# Fitting a minibinder to tRNA pseudouridine synthase A

How can a small helical protein hold on to a surface that mixes oily side chains, charges and exposed backbone? Covering the nonpolar patches is usually favorable, but any polar group buried along the way gives up its water and needs another partner. That is the problem posed by this site on bacterial tRNA pseudouridine synthase A, an enzyme that converts uridine in tRNA to pseudouridine. All structures and outcomes here are computed, so they are plausible predictions that no experiment has checked.

Target sequence: MKNFKLIIEYDGTDFNGWQIQKSGRTIQGALEAAVFQMTRQNIRVTASGRTDAGVHALGQTAHFRCKTRLTTDDFFSGLNSLLPADIVIHSCQPADESFHARYDAREKTYCYYILNRDLPAAIGRQYAWHIKNRLYVGAMQQAAEALVGTHDFSAFENTGSPRSDSIRTVSAARIMSDEHGPHLTFEITANGFLRYMVRNIVGTLVAVGRCKITPADFATIRDSLDRSQAAATAPPHGLFLVSVTY

Starting binder, 68 residues: MREPEEGQRSFAEIVQLAHRGEISREEALREVEALREFLAADASPKQRKKVERQAFMAEFFVENYGRR

The predicted pose of the binder on its target:
């Protein structure tokens, strides 16, 4: 029994998320079909974390276990030949038999991209949230400081329960912008994320940037443990899972 | 299609460093090009198209969201 660790890029635009569902294209479905075609075995491919419909990844990690004579080089080349153009295997490496992409993950990093200018983009529109009116980036940066540390993040979970499993540790959270460019990046690194957490955080940071709430209000919303106090969920197409560390 | 060697940055790593301003756009673009050429060396036409797409995405983020 060999264990294979994959690092995967995908454009999520035309996928109904990572997780196999009743209908629609999924990243997991495409991967498992390609592994089946190479091995004639029904093998589960397990990600570090599921990504929602329309969410992208630059560096998702997954693993699968298989009895096979195929090498990591065979899977690297073969999967890249079989998978659709919107999924790319960056790396296929051997892993310890006990390695688990989800349970062994220590931190994940997401980036969310915003194009803040009057005119939309034609090229690249599927990879950033276009926001027409000027955002007050300094206020957003100030608000994002409240994310760092260990907190109950249930205010940013769509189906949140204020249980112990809603506590997460964020090691970094920052808004970055170019001096004269309209491009904003939100980067967040944590030991784990709740369902929709990053997109709800971004939606609420944008409310700060629109001056609908203050940076102090952002911290109060976090502490409320009440999803209804946070803003609308940001669209998925701006969100990228960048990397997972082990 | 080749895998990155140990110590060689991935496209995602190059993009992150550029976002943080830890390397310049110019340096990041050079690294993206070098990685693209390395990965494509033995690539089939389909694999080459995937490598080109990876490089295009990395270049897009470096150019638009790089900080130096």
């Amino acid at each position: 029994m060999k264990n294979f660790k994959l690092i995967i890029e995908y454009d999520g635009t035309d996928f109904n998320g990572w997780q196999i569902q009743k209908s629609g294209r999924t990243i997991q479905g495409a991967l498992e079909a390609a592994v089946f075609q190479m091995t004639r075995q029904n093998i589960r491919v397990t990600a570090s974390g599921r990504t929602d419909a329309g969410v992208h990844a630059l560096g998702q990690t997954a693993h699968f276990r298989c009895k096979t004579r195929l090498t990591t080089d065979d899977f690297f080349s073969g999967l890249n030949s079989l998978l659709p153009a919107d999924i790319v295997i960056h790396s296929c490496q051997p892993a310890d038999e006990s390695f688990h992409a989800r349970y062994d993950a220590r931190e994940k990093t997401y980036c969310y991209y915003i194009l803040n200018r009057d005119l939309p983009a034609a090229i690249g529109r599927q990879y950033a949230w276009h926001i027409k009116n000027r955002l007050y980036v300094g206020a957003m940066q100030q608000a994002a400081e409240a994310l760092v540390g260990t907190h109950d993040f249930s205010a940013f979970e769509n189906t949140g329960s204020p249980r112990s499993d809603s506590i997460r540790t964020v090691s970094a959270a920052r808004i970055m912008s170019d001096e004269h460019g309209p491009h904003l990046t939100f980067e967040i690194t944590a030991n784990g994320f709740l369902r929709y957490m990053v997109r709800n955080i971004v939606g609420t940071l944008v409310a700060v940037g629109r001056c609908k709430i203050t940076p102090a209000d952002f911290a109060t919303i976090r502490d409320s443990l009440d999803r209804s106090q946070a803003a609308a969920t940001a669209p998925p197409h701006g969100l990228f899972l960048v990397s997972v560390t082990y | 299609m080749r895998e990155p060697e140990e110590g060689q940055r991935s496209f995602a790593e190059i993009v992150q460093l550029a976002h943080r301003g830890e390397i310049s756009r110019e340096e990041a673009l050079r690294e993206v090009e070098a990685l693209r050429e390395f990965l494509a060396a033995d690539a089939s036409p389909k694999q080459r198209k995937k490598v080109e797409r990876q490089a295009f995405m990395a270049e897009f983020f470096v150019e638009n969201y790089g900080r130096r």

Each mutant is made from the best design so far, called the incumbent, and compared with it. Every substitution is in the binder.

## The third helix and the amino terminus

What happens with phenylalanine in place of Lys50 and isoleucine in place of Phe61? The modelled interface is about as good as before, and the starting design remains the incumbent. Lys50 hydrogen-bonds to the target backbone at Asn80, Leu83, Pro84 and Ile87, whereas phenylalanine can only lie against the target's Asn80 and Ser81. At position 61, isoleucine still meets target Tyr113 and Phe240 but trades Tyr127 for Leu58. The binder's first helix also gains some packing, so gains and losses may cancel.

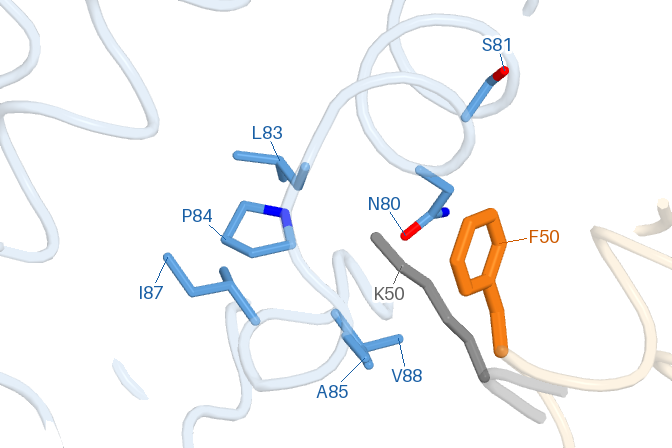
Phenylalanine in place of Lys50 near target Asn80, Ser81, Leu83, Pro84 and Ile87, with the old side chain gray, the new one orange and target residues blue. Dashes in these pictures mark polar contacts in a single prediction; only those that persist from model to model count as bonds in the text.

How does the binder fare with leucine in place of Glu3 and phenylalanine in place of Tyr65? It is expected to be a weaker binder. In the incumbent, Glu3 rests on target Phe76 and hydrogen-bonds to the backbone of Cys92, while Tyr65 sits against target Tyr113, His183 and Leu184. The mutant cannot be placed reliably on the target, and neither substitution can be singled out.

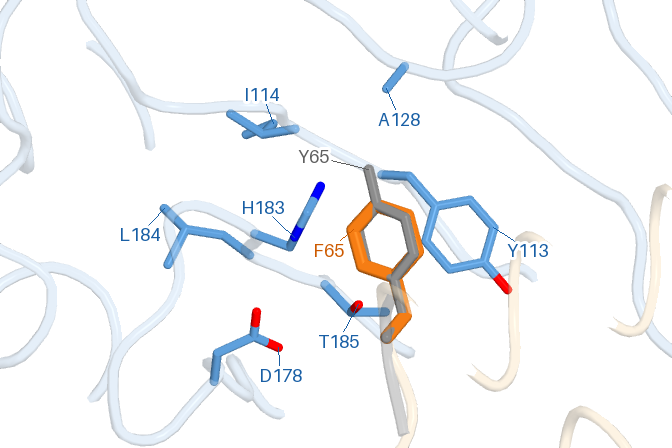
Phenylalanine in place of Tyr65, with target Tyr113, His183 and Leu184.

## Contacts with the target's strands and backbone

What does phenylalanine in place of His19 do? It is predicted to diminish binding sharply. His19, on the first helix, touches target Cys111 and Tyr113 and forms a hydrogen bond with the latter. Phenylalanine is bulkier and has no ring nitrogen, so either crowding or the missing bond could be responsible. The mutant's position is too uncertain to tell which.

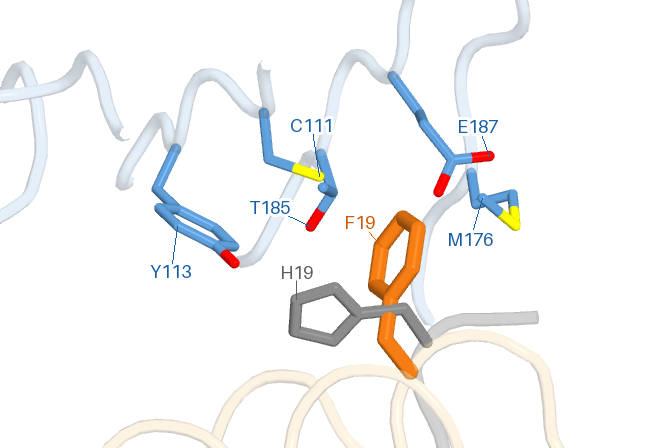
Phenylalanine in place of His19, beside target Cys111, Tyr113 and Thr185.

What about arginine in place of Lys50? The mutant is inferior by the score and has no dependable bound arrangement. The positive charge is preserved, so charge alone does not account for the result. The compact ammonium tip of lysine may suit the cluster of target backbone oxygens better than arginine's broad, flat end.

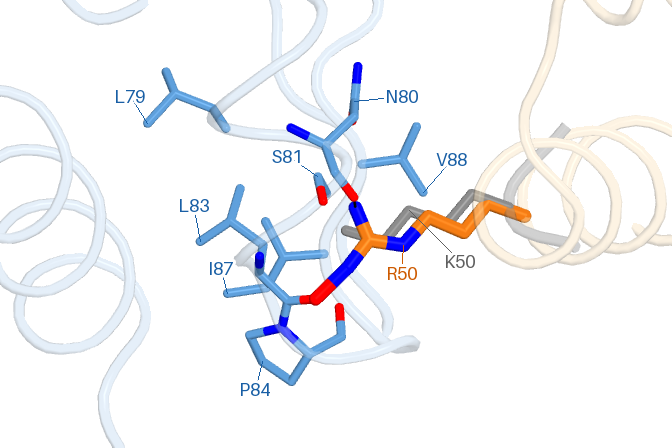
Arginine in place of Lys50, among target Asn80, Leu83, Pro84 and Ile87.

What follows from aspartate in place of Glu3 and asparagine in place of Gln16? The modelled interface deteriorates. Each side chain keeps its functional group but loses a carbon, which could pull position 3 away from target Phe76 and Cys92, and position 16 away from target Val242. Aspartate also retains a negative charge where the incumbent has one close to target Asp73. With no trustworthy model of the complex, these remain inferences.

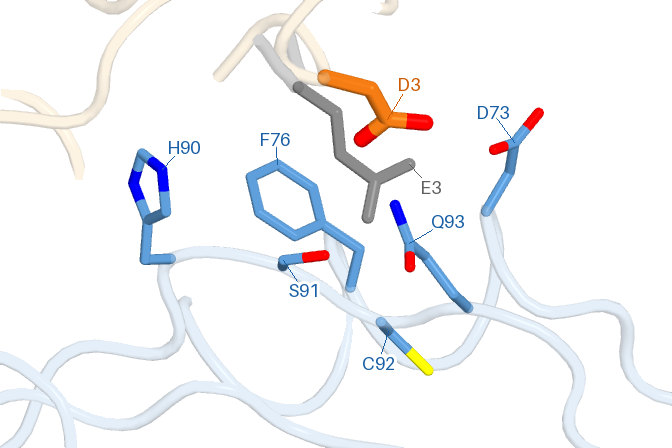
Aspartate in place of Glu3, near target Asp73, Phe76 and Cys92.

## The far end of the third helix

What is the effect of glutamate in place of Tyr65? This mutant is expected to be a much weaker binder, and where it would sit is unclear. Tyrosine offers a broad ring to target Tyr113, His183 and Leu184. Glutamate removes that surface and brings a charge that is probably costly to bury among them.

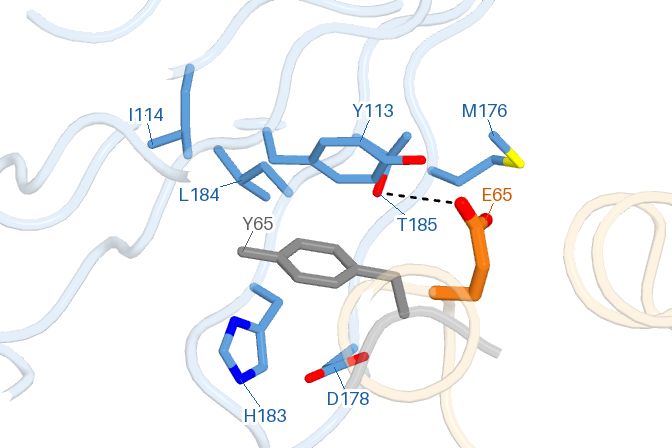
Glutamate in place of Tyr65, with target Tyr113, His183, Leu184 and Thr185.

How do alanine in place of Phe61 and leucine in place of Tyr65 perform together? The modelled interface deteriorates badly, leaving no well-defined complex. The original rings lie a helical turn apart and share target Tyr113, with Phe61 also reaching target Tyr127 and Phe240. Shrinking both probably leaves this patch poorly covered, though the pair does not reveal which matters more.

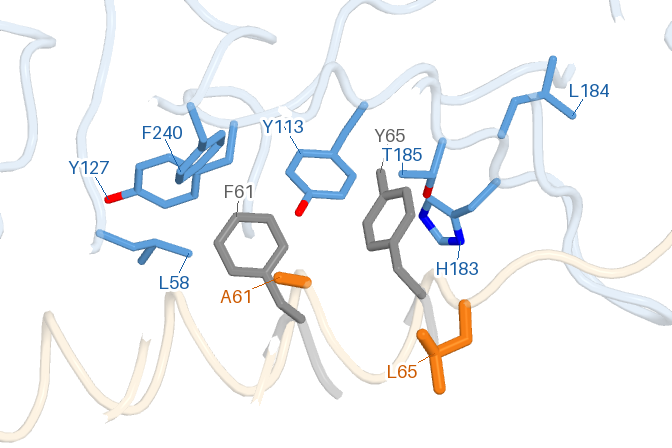
Alanine in place of Phe61 and leucine in place of Tyr65, around target Tyr113, Tyr127, His183 and Phe240.

## Binder loops and the face of the third helix

What comes of methionine in place of Glu3 and threonine in place of Ser44? The modelled interface improves, and this mutant becomes the incumbent. Methionine gives up the hydrogen bond to target Cys92 but lies along Phe76, Ser91 and Cys92, and it removes the like charge near target Asp73. The binder's Pro4 now touches target Phe76 and His90.

Thr44 only grazes target Ser81, where Ser44 had no lasting contact. The contacts therefore point toward methionine, although it is not tested alone.

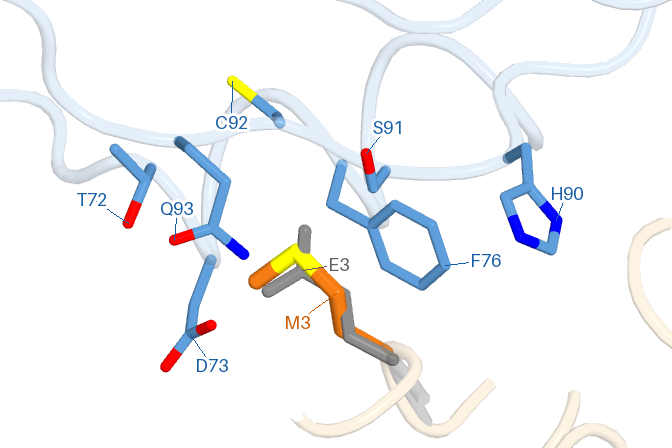
Methionine in place of Glu3, beside target Asp73, Phe76, Ser91 and Cys92.

What does leucine in place of Tyr65 do by itself? The mutant is far inferior by the score and cannot be positioned with confidence. Leucine is hydrophobic, so an oily side chain is apparently not enough against target Tyr113, His183 and Leu184. The reach and flatness of a ring seem to matter. This substitution could also account for much of the earlier loss when it was paired with alanine at 61.

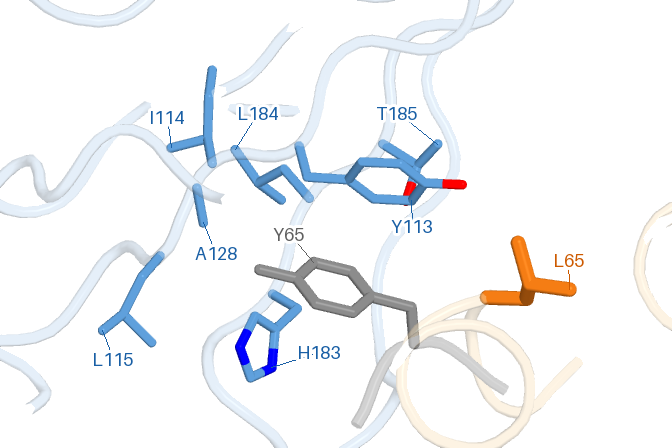
Leucine in place of Tyr65, near target Tyr113, Ile114, His183 and Leu184.

What about serine in place of Gln54? It is predicted to boost binding greatly, and it is carried forward. In the incumbent, Gln54 hydrogen-bonds to target Glu9 and presses against both Glu9 and Val88. Serine keeps the hydrogen bond with much less bulk.

Elsewhere, the binder's His19 gains contact with target Thr185, Arg53 with Asp86, and Tyr65 with Ile114, while Pro4 and Arg67 lose some contacts. One reading is that a short hydrogen-bond donor lets the whole helix settle more comfortably.

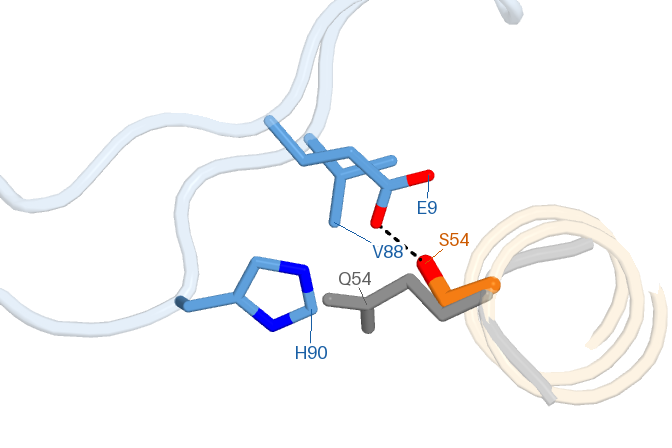
Serine in place of Gln54, with target Glu9, Val88 and His90.

## Both ends of the third helix

What happens with isoleucine in place of both Lys50 and Tyr65? The mutant is expected to be a far weaker binder, with no reliable placement. Isoleucine cannot reproduce the bonds from Lys50 to the target backbone. Nor can it supply the ring of Tyr65, which in this incumbent also hydrogen-bonds to the backbone of target Ile114. The result with leucine suggests that losing the ring could be sufficient, so this says little about position 50.

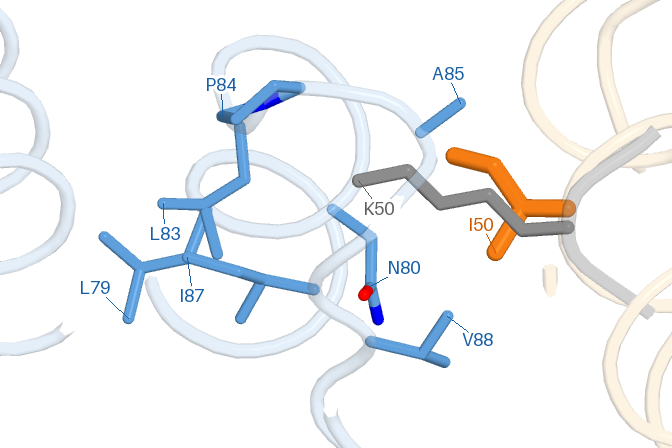
Isoleucine in place of Lys50, near target Asn80, Leu83, Pro84 and Ile87.

How do glutamate in place of Lys46 and tyrosine in place of Phe61 fare? They are predicted to diminish binding severely. Lys46 hydrogen-bonds to the backbone of target Ser81, whereas glutamate hardly reaches that residue, and the binder's Lys50 loses its bond to target Asn80. Tyrosine keeps the packing of Phe61 against target Tyr113 and Phe240. A negative charge facing backbone oxygens is a plausible cause, but an unpartnered tyrosine hydroxyl could contribute too.

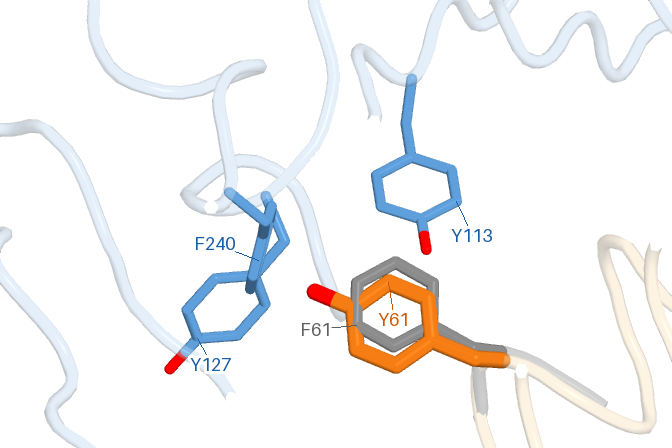
Tyrosine in place of Phe61, with target Tyr113, Tyr127 and Phe240.

What results from phenylalanine in place of Gln47 and glutamate in place of Gly66? The modelled interface deteriorates. Gln47 hydrogen-bonds to Ser77 and Ser81 on a target helix, and phenylalanine exchanges those bonds for packing against target Phe76 and Asn80. The new packing may not repay the lost polar contacts. Position 66 only brushes target Asp178 before and after, though glutamate adds a like charge there.

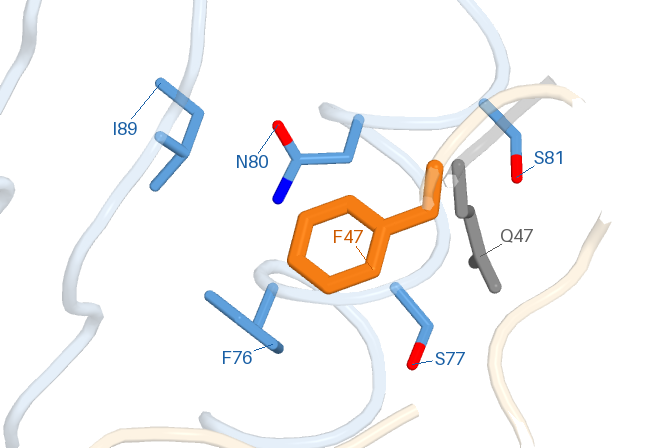
Phenylalanine in place of Gln47, beside target Phe76, Ser77, Asn80 and Ser81.

## Around the target's Tyr113

What do valine in place of His19 and leucine in place of Phe61 bring? The mutant is superior by the score and takes over as the incumbent. Valine touches only target Thr185, giving up histidine's bond to Tyr113 and its packing on Tyr113 and Met176. Leucine stays against target Tyr113 and exchanges Phe240 for Leu58. The binder's Phe60 gains contact with target Tyr127, and its Asn64 adds a hydrogen bond to target His183.

Smaller side chains may let these neighbors fit better, though neither substitution is isolated. The histidine's bond is dispensable here, which makes bulk the likelier reason for the earlier loss with phenylalanine at 19.

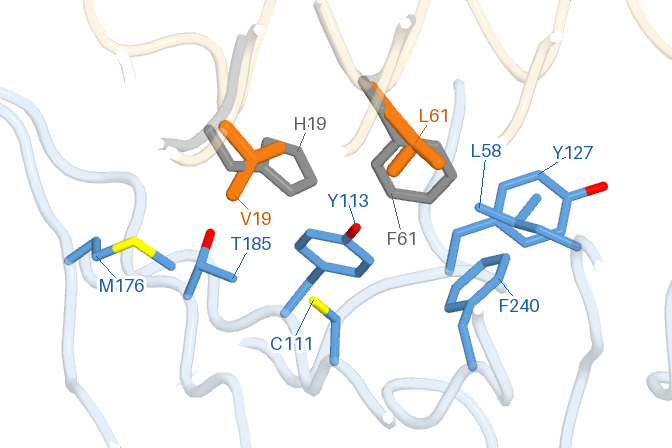
Valine in place of His19 and leucine in place of Phe61, around target Leu58, Tyr113, Thr185 and Phe240.

What about glutamine in place of Leu39 and phenylalanine in place of Tyr65? Predicted binding is essentially unchanged, and the incumbent stays. Gln39, on the second helix, makes only glancing contact with target His90, where leucine had no steady partner. Phenylalanine loses the bond to the backbone of target Ile114 but preserves the packing against Tyr113, Ile114, His183 and Leu184.

The ring thus appears more important than its hydroxyl. The earlier loss with phenylalanine at 65 may reflect the accompanying leucine at 3, or the different incumbent.

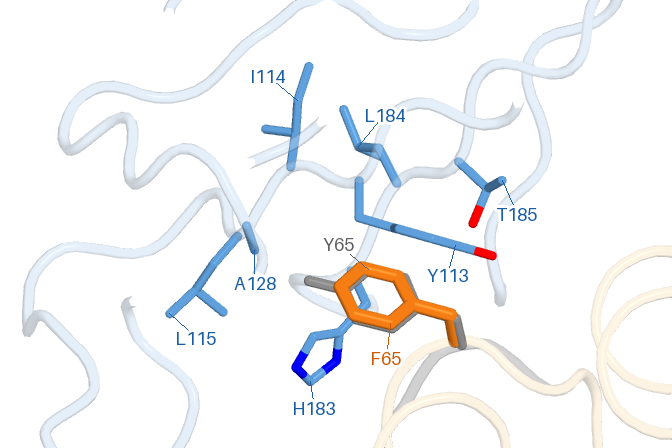
Phenylalanine in place of Tyr65, against target Tyr113, Ile114, His183 and Leu184.

## The edge and the middle of the interface

What does lysine in place of Arg2 change? The mutant is about level by the score and is not kept. Both side chains are positive and merely skim target Phe76, so little seems to depend on the choice, even though the binder's Pro4 slips off that ring.

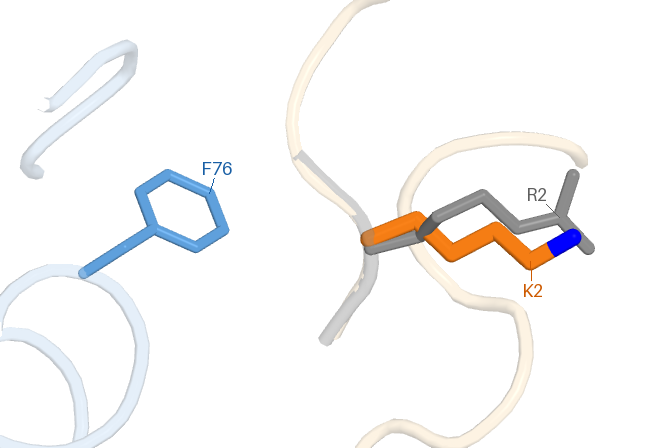
Lysine in place of Arg2, near target Phe76.

How does the design respond to alanine in place of Ser54 and phenylalanine in place of Met57? The modelled interface deteriorates steeply. Alanine cannot hydrogen-bond to target Glu9 and has little contact with anything nearby. Phenylalanine keeps methionine's packing on target Tyr127 and Phe240 and adds Leu58. Leaving the Glu9 carboxylate without its partner is a likely cost, but the rigid ring might also wedge the helix outward.

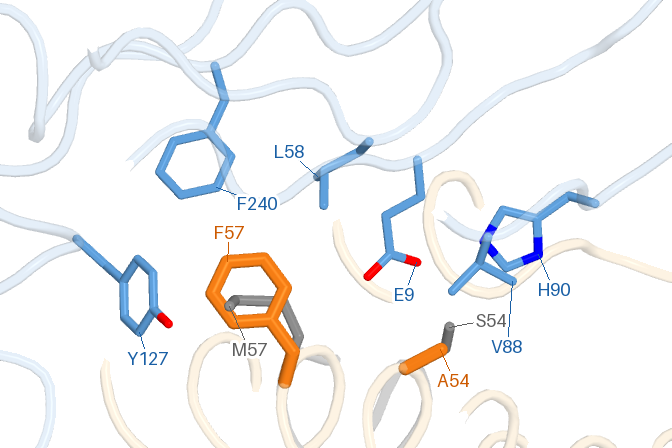
Alanine in place of Ser54 and phenylalanine in place of Met57, with target Glu9, Leu58, Tyr127 and Phe240.

## What this target wants from a binder

The best design overall carries Met3, Val19, Thr44, Ser54 and Leu61. It is expected to be a much stronger binder than the starting design, and its interface is modelled with confidence.

Final binder: MRMPEEGQRSFAEIVQLAVRGEISREEALREVEALREFLAADATPKQRKKVERSAFMAEFLVENYGRR

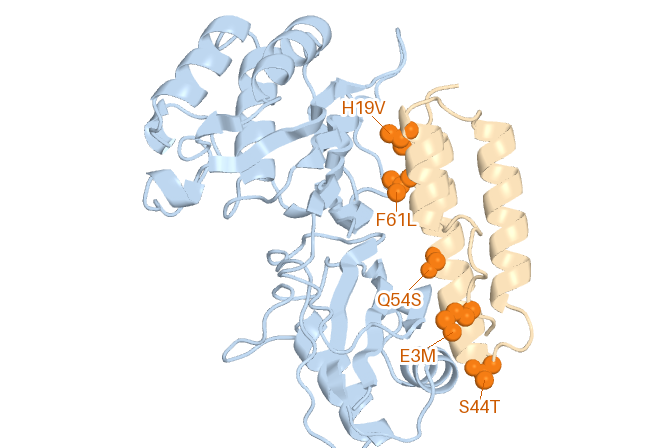
The whole final complex, with the target pale blue, the binder pale orange and the side chains that differ from the start as orange spheres.

The predictions favor an interface carried mainly by the binder's third helix. The clearest preferences are for an aromatic ring at 65, against target Tyr113, Ile114, His183 and Leu184, and a small hydrogen-bond donor at 54, facing target Glu9. Between them, Met57, Phe60 and a medium aliphatic residue at 61 cover the nonpolar patch formed by target Leu58, Tyr113, Tyr127 and Phe240.

At the start of that helix, the models favor keeping Lys46, Gln47 and Lys50 as donors to the target's serines and exposed backbone, although phenylalanine at 50 is tolerated in one pairing. Paired substitutions also support a small nonpolar residue at 19 and methionine at 3. Salt bridges persist from the binder's Arg20, Arg25 and Arg53 to target Glu187, Asp178 and Asp11 respectively, but their value is untested.

The predictions argue against aliphatic or acidic residues at 65, phenylalanine at 19 and arginine at 50. On the weaker evidence of paired substitutions, they also discourage negative charge at 3 or 46 and the loss of hydrogen-bonding side chains at 47 or 54.